Interviewer: This site on the single-strand DNA-binding protein from Shewanella mixes exposed hydrophobic side chains with acidic, basic and polar groups, mostly along beta strands. How does a nanobody cover the greasy parts while satisfying the charges beside them?

The target sequence is: MYRGTITLEGNIGQAPAITFLEGNERSRGEKRPILKLNVKYDRLVNGPNNEGLIDKGGVWIAVDYWKKDGPALAQLLQKGMRILVIGEPRAEPWENDQGVMEPGFCITAESISILPRRIASITLEEKAPYQPHAAQVPYQDDSSYEPRY

The starting nanobody is: QVQLQESGGGLVQAGGSLRLSCAASGRAAILGIMGWFRQAPGKEREFVAAINLFGGETKYVDSVKGRFTISRDNSKNTVYLEMNSLKPEDTAVYYCGASRFPQVSITSRRGYRYWGQGTQVTVSS

Predicted starting complex, target first:
Amino acid sequence: MYRGTITLEGNIGQAPAITFLEGNERSRGEKRPILKLNVKYDRLVNGPNNEGLIDKGGVWIAVDYWKKDGPALAQLLQKGMRILVIGEPRAEPWENDQGVMEPGFCITAESISILPRRIASITLEEKAPYQPHAAQVPYQDDSSYEPRY
Amino acid sequence: QVQLQESGGGLVQAGGSLRLSCAASGRAAILGIMGWFRQAPGKEREFVAAINLFGGETKYVDSVKGRFTISRDNSKNTVYLEMNSLKPEDTAVYYCGASRFPQVSITSRRGYRYWGQGTQVTVSS
């Protein structure tokens, strides 16, 4: 069965939020964390006569991310970061102050990737040393695998 | 798909305090903003306070600044309105409103898609 997906880049507009959905059978009654983002998709182009960049039609997008690594991802994401979002689009129309209907663009994200724009440095946690079992199995050149603490 | 239920209203003497709660259920985990409006008899519903559920930024109507505090508990999808130093002018039905989109005008009811049934607050002199 086909599902529609969209890929877009945008900047996180506000601090990420973690909220909770009530538990159900699949979660064994445990509440499920949901990562929420408000993302600005901008169409910035050079303005006329060297006037700098102008926005030719940006849109705010509500992003929700339901995977269990959402809380960990929220610790890394910050307002202003540029991210790539892949997920299922939806529209939830709403009426603004002037009586005009806004489309209310939403994405249920399958993945969120950090783009390195404005990131000065990244530090990874050190890998835990691999500890083979006492049976002394010879271990040929598997330097890509290390256990974690 | 989102249901809002207010509680905590009642009768209180002037100078007293009340705490209103608005519990959101259904797909409430995706809400972006929640707020309180109130309607006195013979008057239009007016904005009281709202909170952005992303960054926690708040806004209040001037007449309640310093007396009312809005807060949230995202783990329960619940928003609270602590009302202190209550005045007879605060007497109204208080309604909880919500929207998924924090871009709505916080002070305008037009953008709030979901509403509760309201809870009565009466402040006697």

Designer: We can approach that by comparing each mutation in the binder with the parent, the best design so far. Every structure and outcome here is computed, with effects judged by a score for the predicted interface, and none is confirmed by experiment. Numbering runs sequentially along each chain and follows no antibody scheme.

Interviewer: What happens with histidine in place of Arg113, in CDR3?

Designer: It is inferior by the score. Arg113 only grazes the target's Glu92 and Pro93, and with histidine the binder has no reliable predicted placement. Histidine is mostly neutral, so the loss may reflect weaker attraction to this acidic stretch.

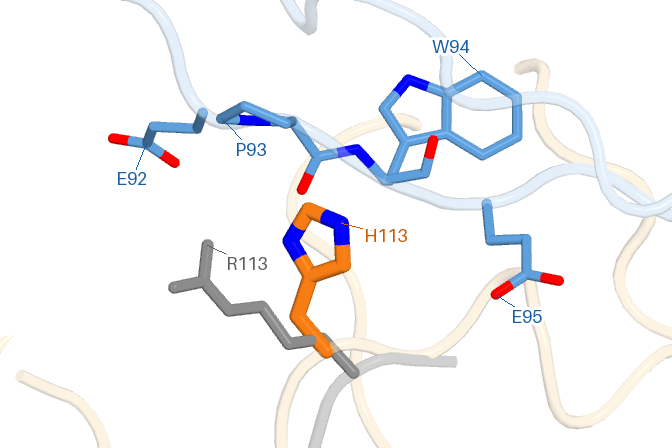
Histidine in place of Arg113, with the old side chain gray, the new one orange, and target Glu92, Pro93, Trp94 and Glu95 blue. Throughout, dashed lines are the polar contacts of just the one model drawn; the discussion ignores those that don't recur across predictions.

Interviewer: And tyrosine in place of Phe101, in the same loop?

Designer: That is expected to be a far weaker binder. Phe101 nestles among the target's Ala62, Glu92, Trp94, Gly104 and Cys106. The variant's pose is uncertain, but I infer that this largely nonpolar niche has little room for a hydroxyl, or no partner for it.

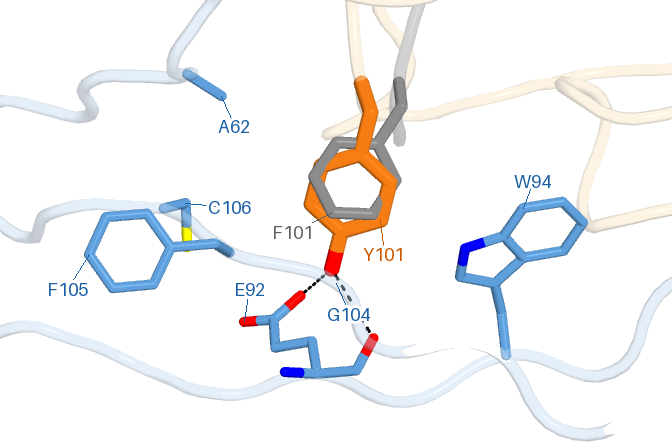
Tyrosine in place of Phe101, with target Ala62, Trp94 and Cys106.

Interviewer: What about alanine in place of Gly26, in CDR1?

Designer: It is predicted to be harmless, with no real gain, so the parent stays. Either residue just brushes target Leu21. The binder loses contacts from Ala29 and Asn74 to target Thr19, and from Ser75 to target Lys31, at no evident cost.

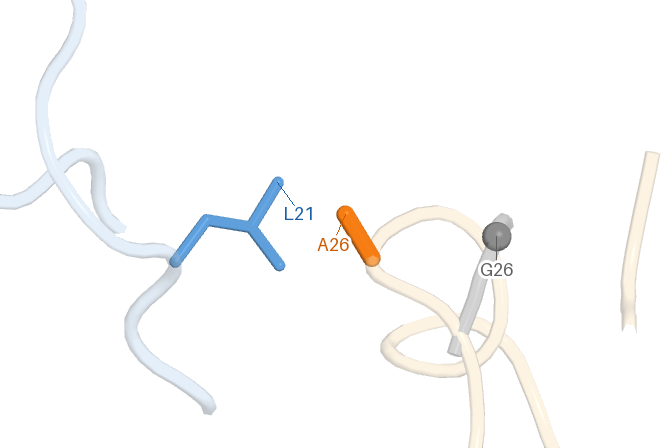
Alanine in place of Gly26, with target Leu21.

Interviewer: How does aspartate in place of Arg113 fare?

Designer: By the score it is far inferior. The light contact with target Glu92 and Pro93 gives way to a complex that cannot be modelled with confidence. A negative charge does more damage here than histidine, which fits repulsion by the target's nearby acids.

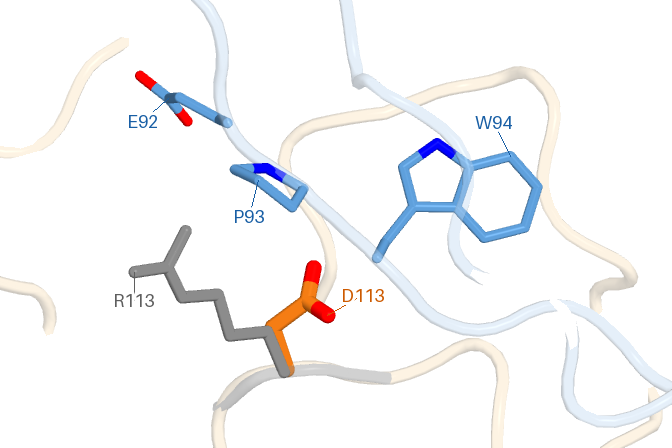
Aspartate in place of Arg113, laid onto the parent's pose, with target Glu92, Pro93 and Trp94.

Interviewer: What does threonine in place of Ser108 do in CDR3?

Designer: It is about level by the score and is not kept. Serine hardly reaches target Asp97, whereas threonine, with its extra methyl group, rests against it. More contact does not automatically improve a design.

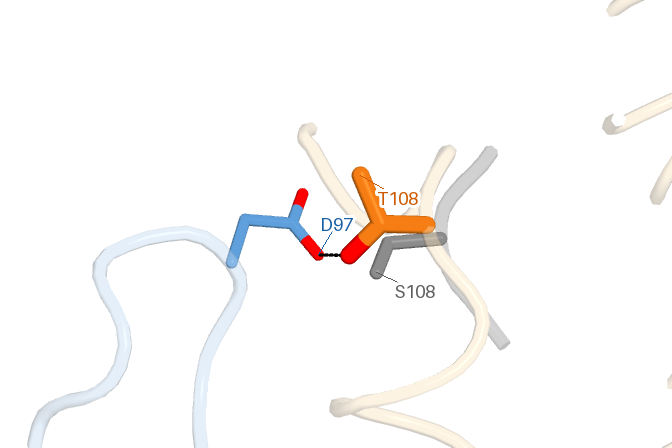
Threonine in place of Ser108, with target Asp97.

Interviewer: In CDR2, what comes of methionine in place of Gly55?

Designer: The mutation is predicted to be very harmful. Gly55 has no consistent contact with the target and the variant has no dependable pose, so contacts do not explain it. Perhaps the loop needs glycine's small size or backbone freedom.

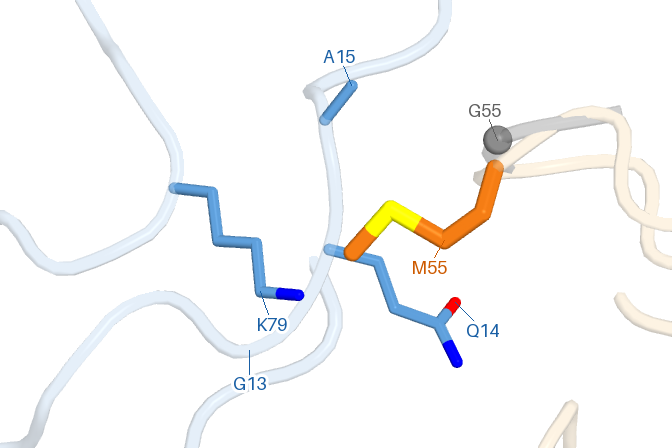
Methionine in place of Gly55, laid onto the parent's pose, with target Gly13, Gln14, Ala15 and Lys79.

Interviewer: How about valine in place of Phe101?

Designer: A much weaker binder is expected, and its placement is unclear. Valine is hydrophobic but probably too short to span target Ala62, Trp94 and Cys106 as the ring does. Together with tyrosine, it suggests that both size and nonpolar character matter here.

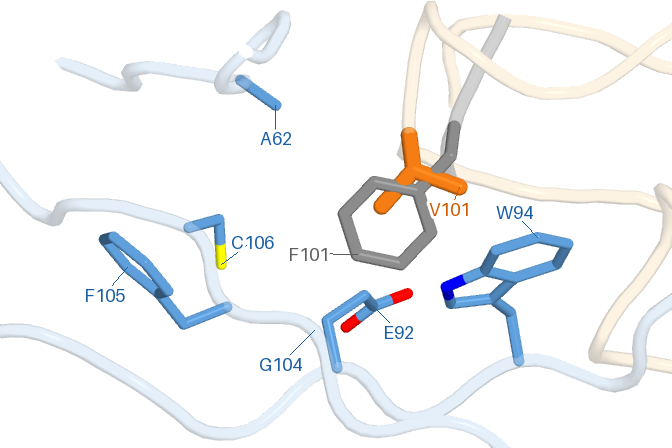
Valine in place of Phe101, with target Ala62, Trp94 and Cys106.

Interviewer: What follows from proline in place of Arg110, in CDR3?

Designer: It is predicted to be harmful. Arg110 forms a salt bridge with target Glu95 and leans on Asp97, while the variant settles into no convincing pose. Proline removes the long charged side chain and restricts the backbone, and either could be responsible.

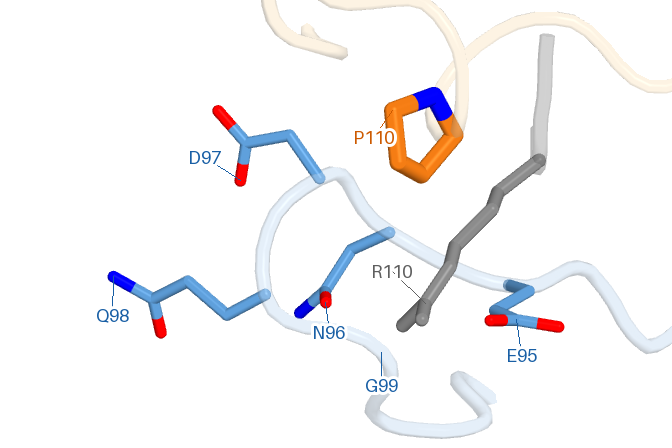
Proline in place of Arg110, with target Glu95, Asn96 and Asp97.

Interviewer: And glutamate in place of Arg100, also in CDR3?

Designer: That design is far inferior by the score. Arg100 makes salt bridges to target Asp64 and Glu92 and lies against Ala62 and Cys106. No trustworthy pose emerges for the variant, but an acid between those acids probably costs more than it gains from the target's nearby Arg90.

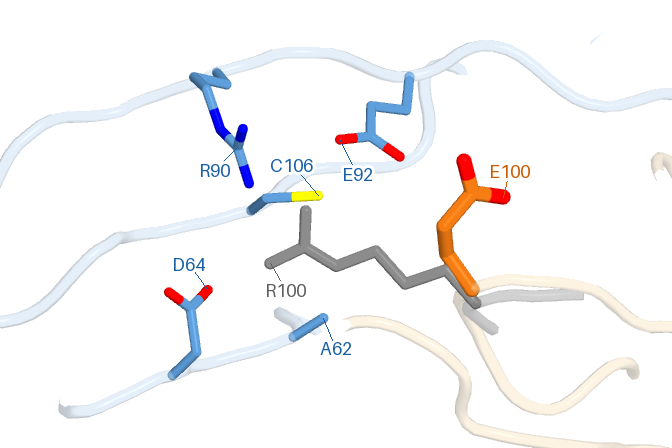
Glutamate in place of Arg100, laid onto the parent's pose, with target Asp64, Arg90 and Glu92.

Interviewer: What does the trial of leucine in place of Ile30, in CDR1, show?

Designer: It is superior by the score and becomes the parent. Isoleucine packs against target Asp64, while leucine also reaches Ile34 and Trp66. The two are the same size, so branching farther from the backbone seems to suit this hydrophobic patch.

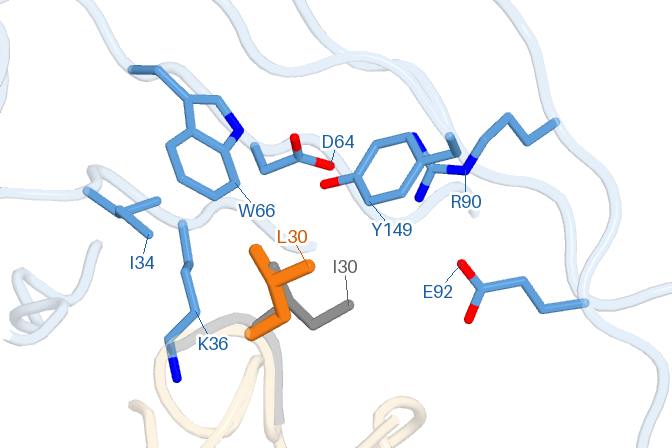
Leucine in place of Ile30, with target Ile34, Asp64 and Trp66.

Interviewer: What about isoleucine in place of Val104, in CDR3?

Designer: This is expected to be a stronger binder, and it is carried forward. Both residues sit against target Trp94, and the extra carbon may cover the ring better. Elsewhere, binder Asn52 gains a hydrogen bond to target Gln14 and binder Pro102 gains packing with target Asn38, while binder Arg100 loses packing with target Glu92. The benefit may therefore be partly indirect.

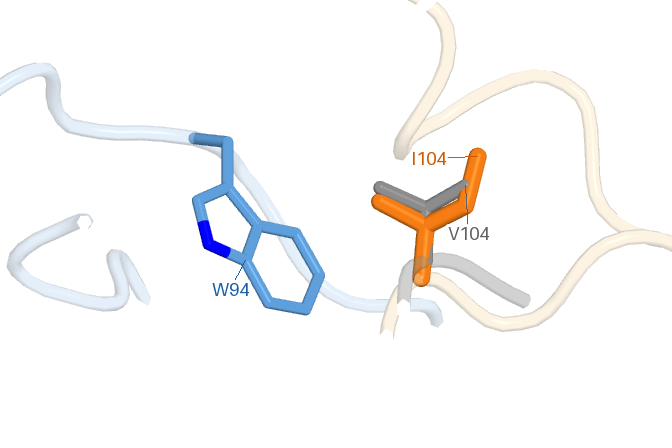
Isoleucine in place of Val104, with target Trp94.

Interviewer: Next door, how does glycine in place of Gln103 do?

Designer: It is predicted to be very harmful. Gln103 hydrogen-bonds to target Asn38 and rests on Trp60, and without it the binding geometry is uncertain. Glycine has no side chain for either job and may also loosen the loop.

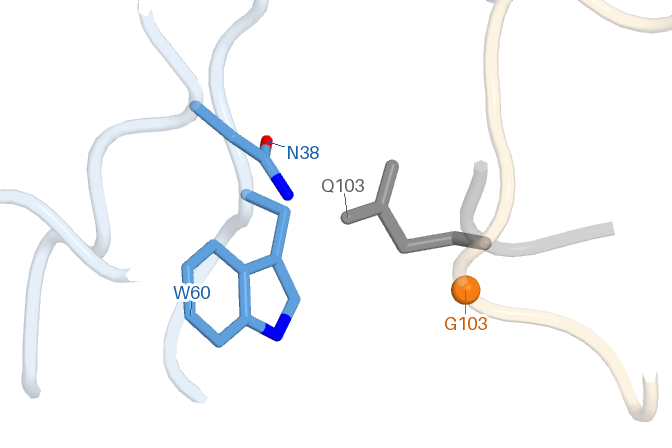
Glycine in place of Gln103, with target Asn38 and Trp60.

Interviewer: What happens with alanine in place of Leu31, in CDR1?

Designer: The design is far superior by the score and becomes the new parent. Either residue hydrogen-bonds to target Lys36 through its backbone, so the differences lie elsewhere. Binder Phe54 adds packing with target Ala15 and Ala17, binder Asn77 gains a hydrogen bond to target Thr19, and binder Arg100 is no longer close to the like charge of target Arg90. In exchange, binder Ala29 loses a backbone hydrogen bond to target Lys36, and binder Phe101 loses contact with target Glu92. My inference is that removing bulk lets the neighbouring loops seat better.

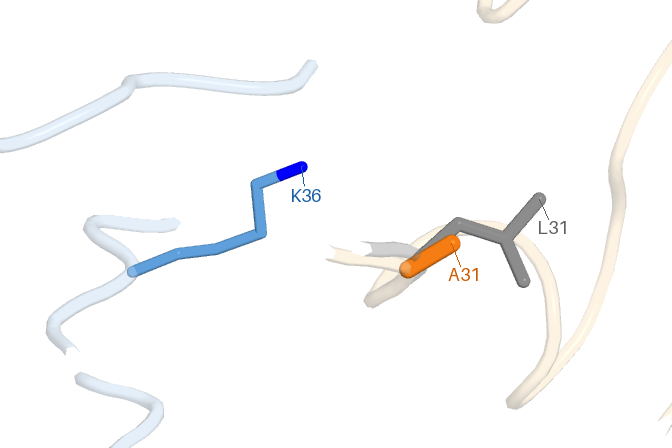
Alanine in place of Leu31, with target Lys36.

Interviewer: On that parent, what about isoleucine in place of Leu30?

Designer: The reversal is predicted to be harmful, so leucine stays. Both now touch target Ile34, Asp64 and Trp66, so reaching them cannot be the whole explanation. Amid other gains and losses, binder Asn52 lets go of target Gln14 and binder Phe54 of target Ala15. Leucine's shape may help position the wider interface.

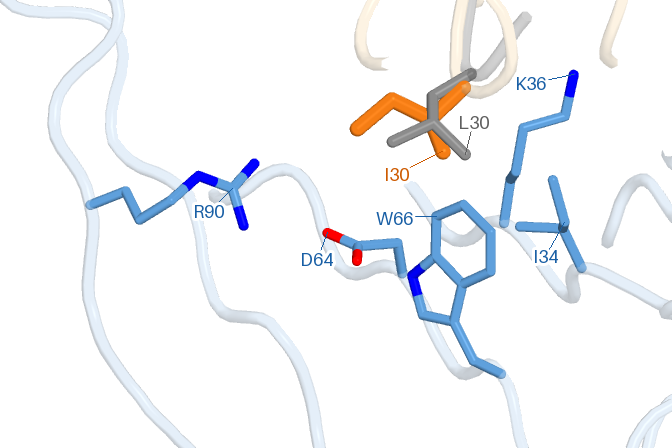
Isoleucine in place of Leu30, with target Ile34, Asp64 and Trp66.

Interviewer: And isoleucine in place of Phe54, in CDR2?

Designer: A weaker binder is expected. The ring spreads over target Gln14, Ala15, Ala17, Lys36, Leu37 and Asn38, of which isoleucine retains only Ala17. New contacts from the binder's framework Asn74 to target Ile18, Thr19 and Phe20 do not make up the difference. This surface appears to prefer a broad, flat side chain.

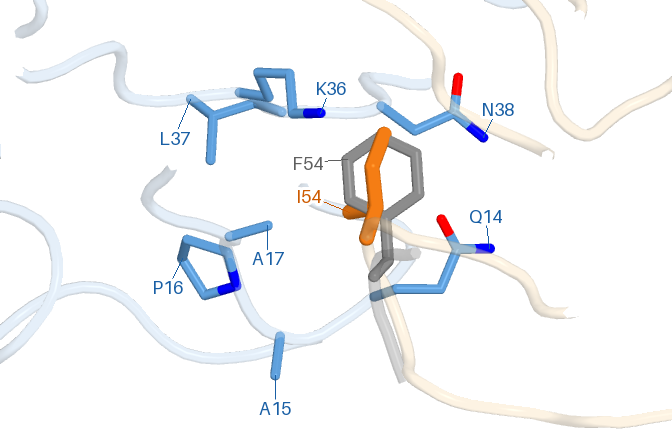
Isoleucine in place of Phe54, with target Gln14, Ala17, Lys36 and Asn38.

Interviewer: How does lysine in place of Arg110 compare?

Designer: It is predicted to be harmless but no better, so arginine remains. In this parent, Arg110 lies along target Glu95 and hydrogen-bonds to the backbone of Asp97. Lysine keeps the packing and drops the bond. Given the proline result, a flexible, positive residue may be enough.

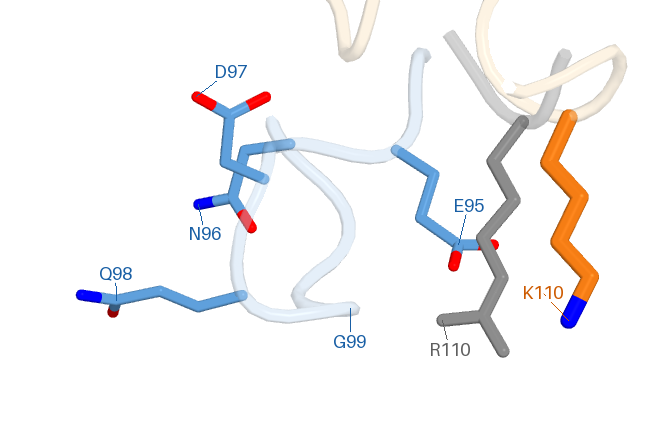
Lysine in place of Arg110, with target Glu95, Asn96 and Asp97.

Interviewer: What comes of glutamate in place of Ile104?

Designer: By the score it is far inferior. Isoleucine covers target Trp94, whereas glutamate finds no lasting contact, and binder Tyr114 also loses its hydrogen bond to target Glu92. Since valine packs here too, the tryptophan seems to need a nonpolar partner.

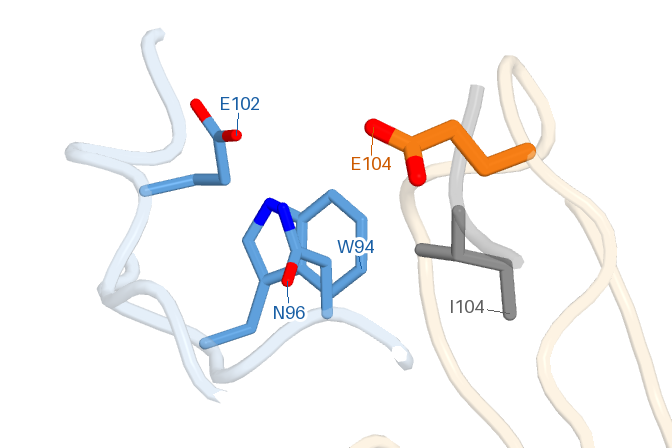
Glutamate in place of Ile104, with target Trp94, Asn96 and Glu102.

Interviewer: What about arginine in place of Asn52, in CDR2?

Designer: It is expected to be a much weaker binder. Asparagine's hydrogen bond to target Gln14 disappears, and arginine finds no regular partner. Binder Leu53 picks up target Ala17 and Thr19, but binder Phe54 and Asn77 lose contacts, and the backbone bond to target Lys36 moves from binder Ala31 to Leu30. The long, charged side chain probably disturbs how both loops sit.

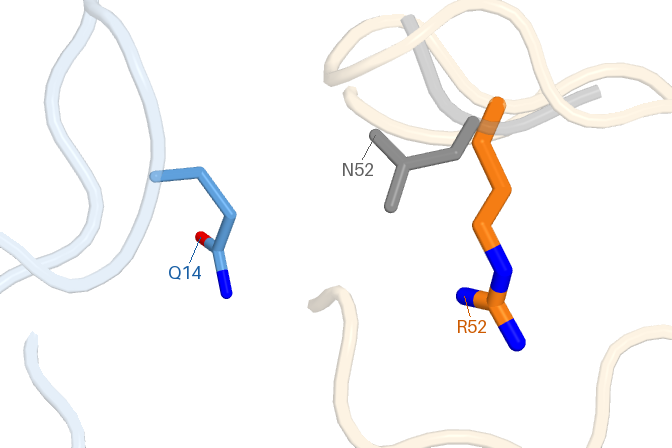
Arginine in place of Asn52, with target Gln14.

Interviewer: Which design comes out best overall?

Designer: The one with leucine in place of Ile30, alanine in place of Leu31 and isoleucine in place of Val104. It is far superior to the start by the score, and its interface is predicted with confidence.

Its sequence is: QVQLQESGGGLVQAGGSLRLSCAASGRAALAGIMGWFRQAPGKEREFVAAINLFGGETKYVDSVKGRFTISRDNSKNTVYLEMNSLKPEDTAVYYCGASRFPQISITSRRGYRYWGQGTQVTVSS

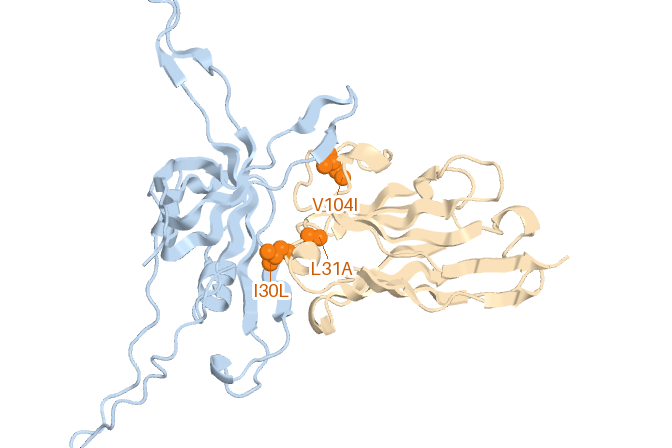
The whole final complex, with the target pale blue, the binder pale orange, and binder Leu30, Ala31 and Ile104 as orange spheres.

Interviewer: So what does this target want from a binder?

Designer: In CDR3, the predictions favor arginine at 100 against target Asp64 and Glu92, phenylalanine at 101 and isoleucine at 104 around target Trp94, and glutamine at 103 for target Asn38 and Trp60. They also favor positive side chains at 110 and 113, beside the target's acidic stretch. In CDR1 and CDR2, they prefer leucine at 30, a small alanine at 31, asparagine at 52 for target Gln14, a broad phenylalanine ring at 54 and glycine at 55.

They argue against acids at binder positions 100, 104 and 113, extra bulk at 31, 52 and 55, glycine at 103 and proline at 110. They also disfavor trading either contact phenylalanine for a smaller branched side chain, or adding a hydroxyl to the ring at 101.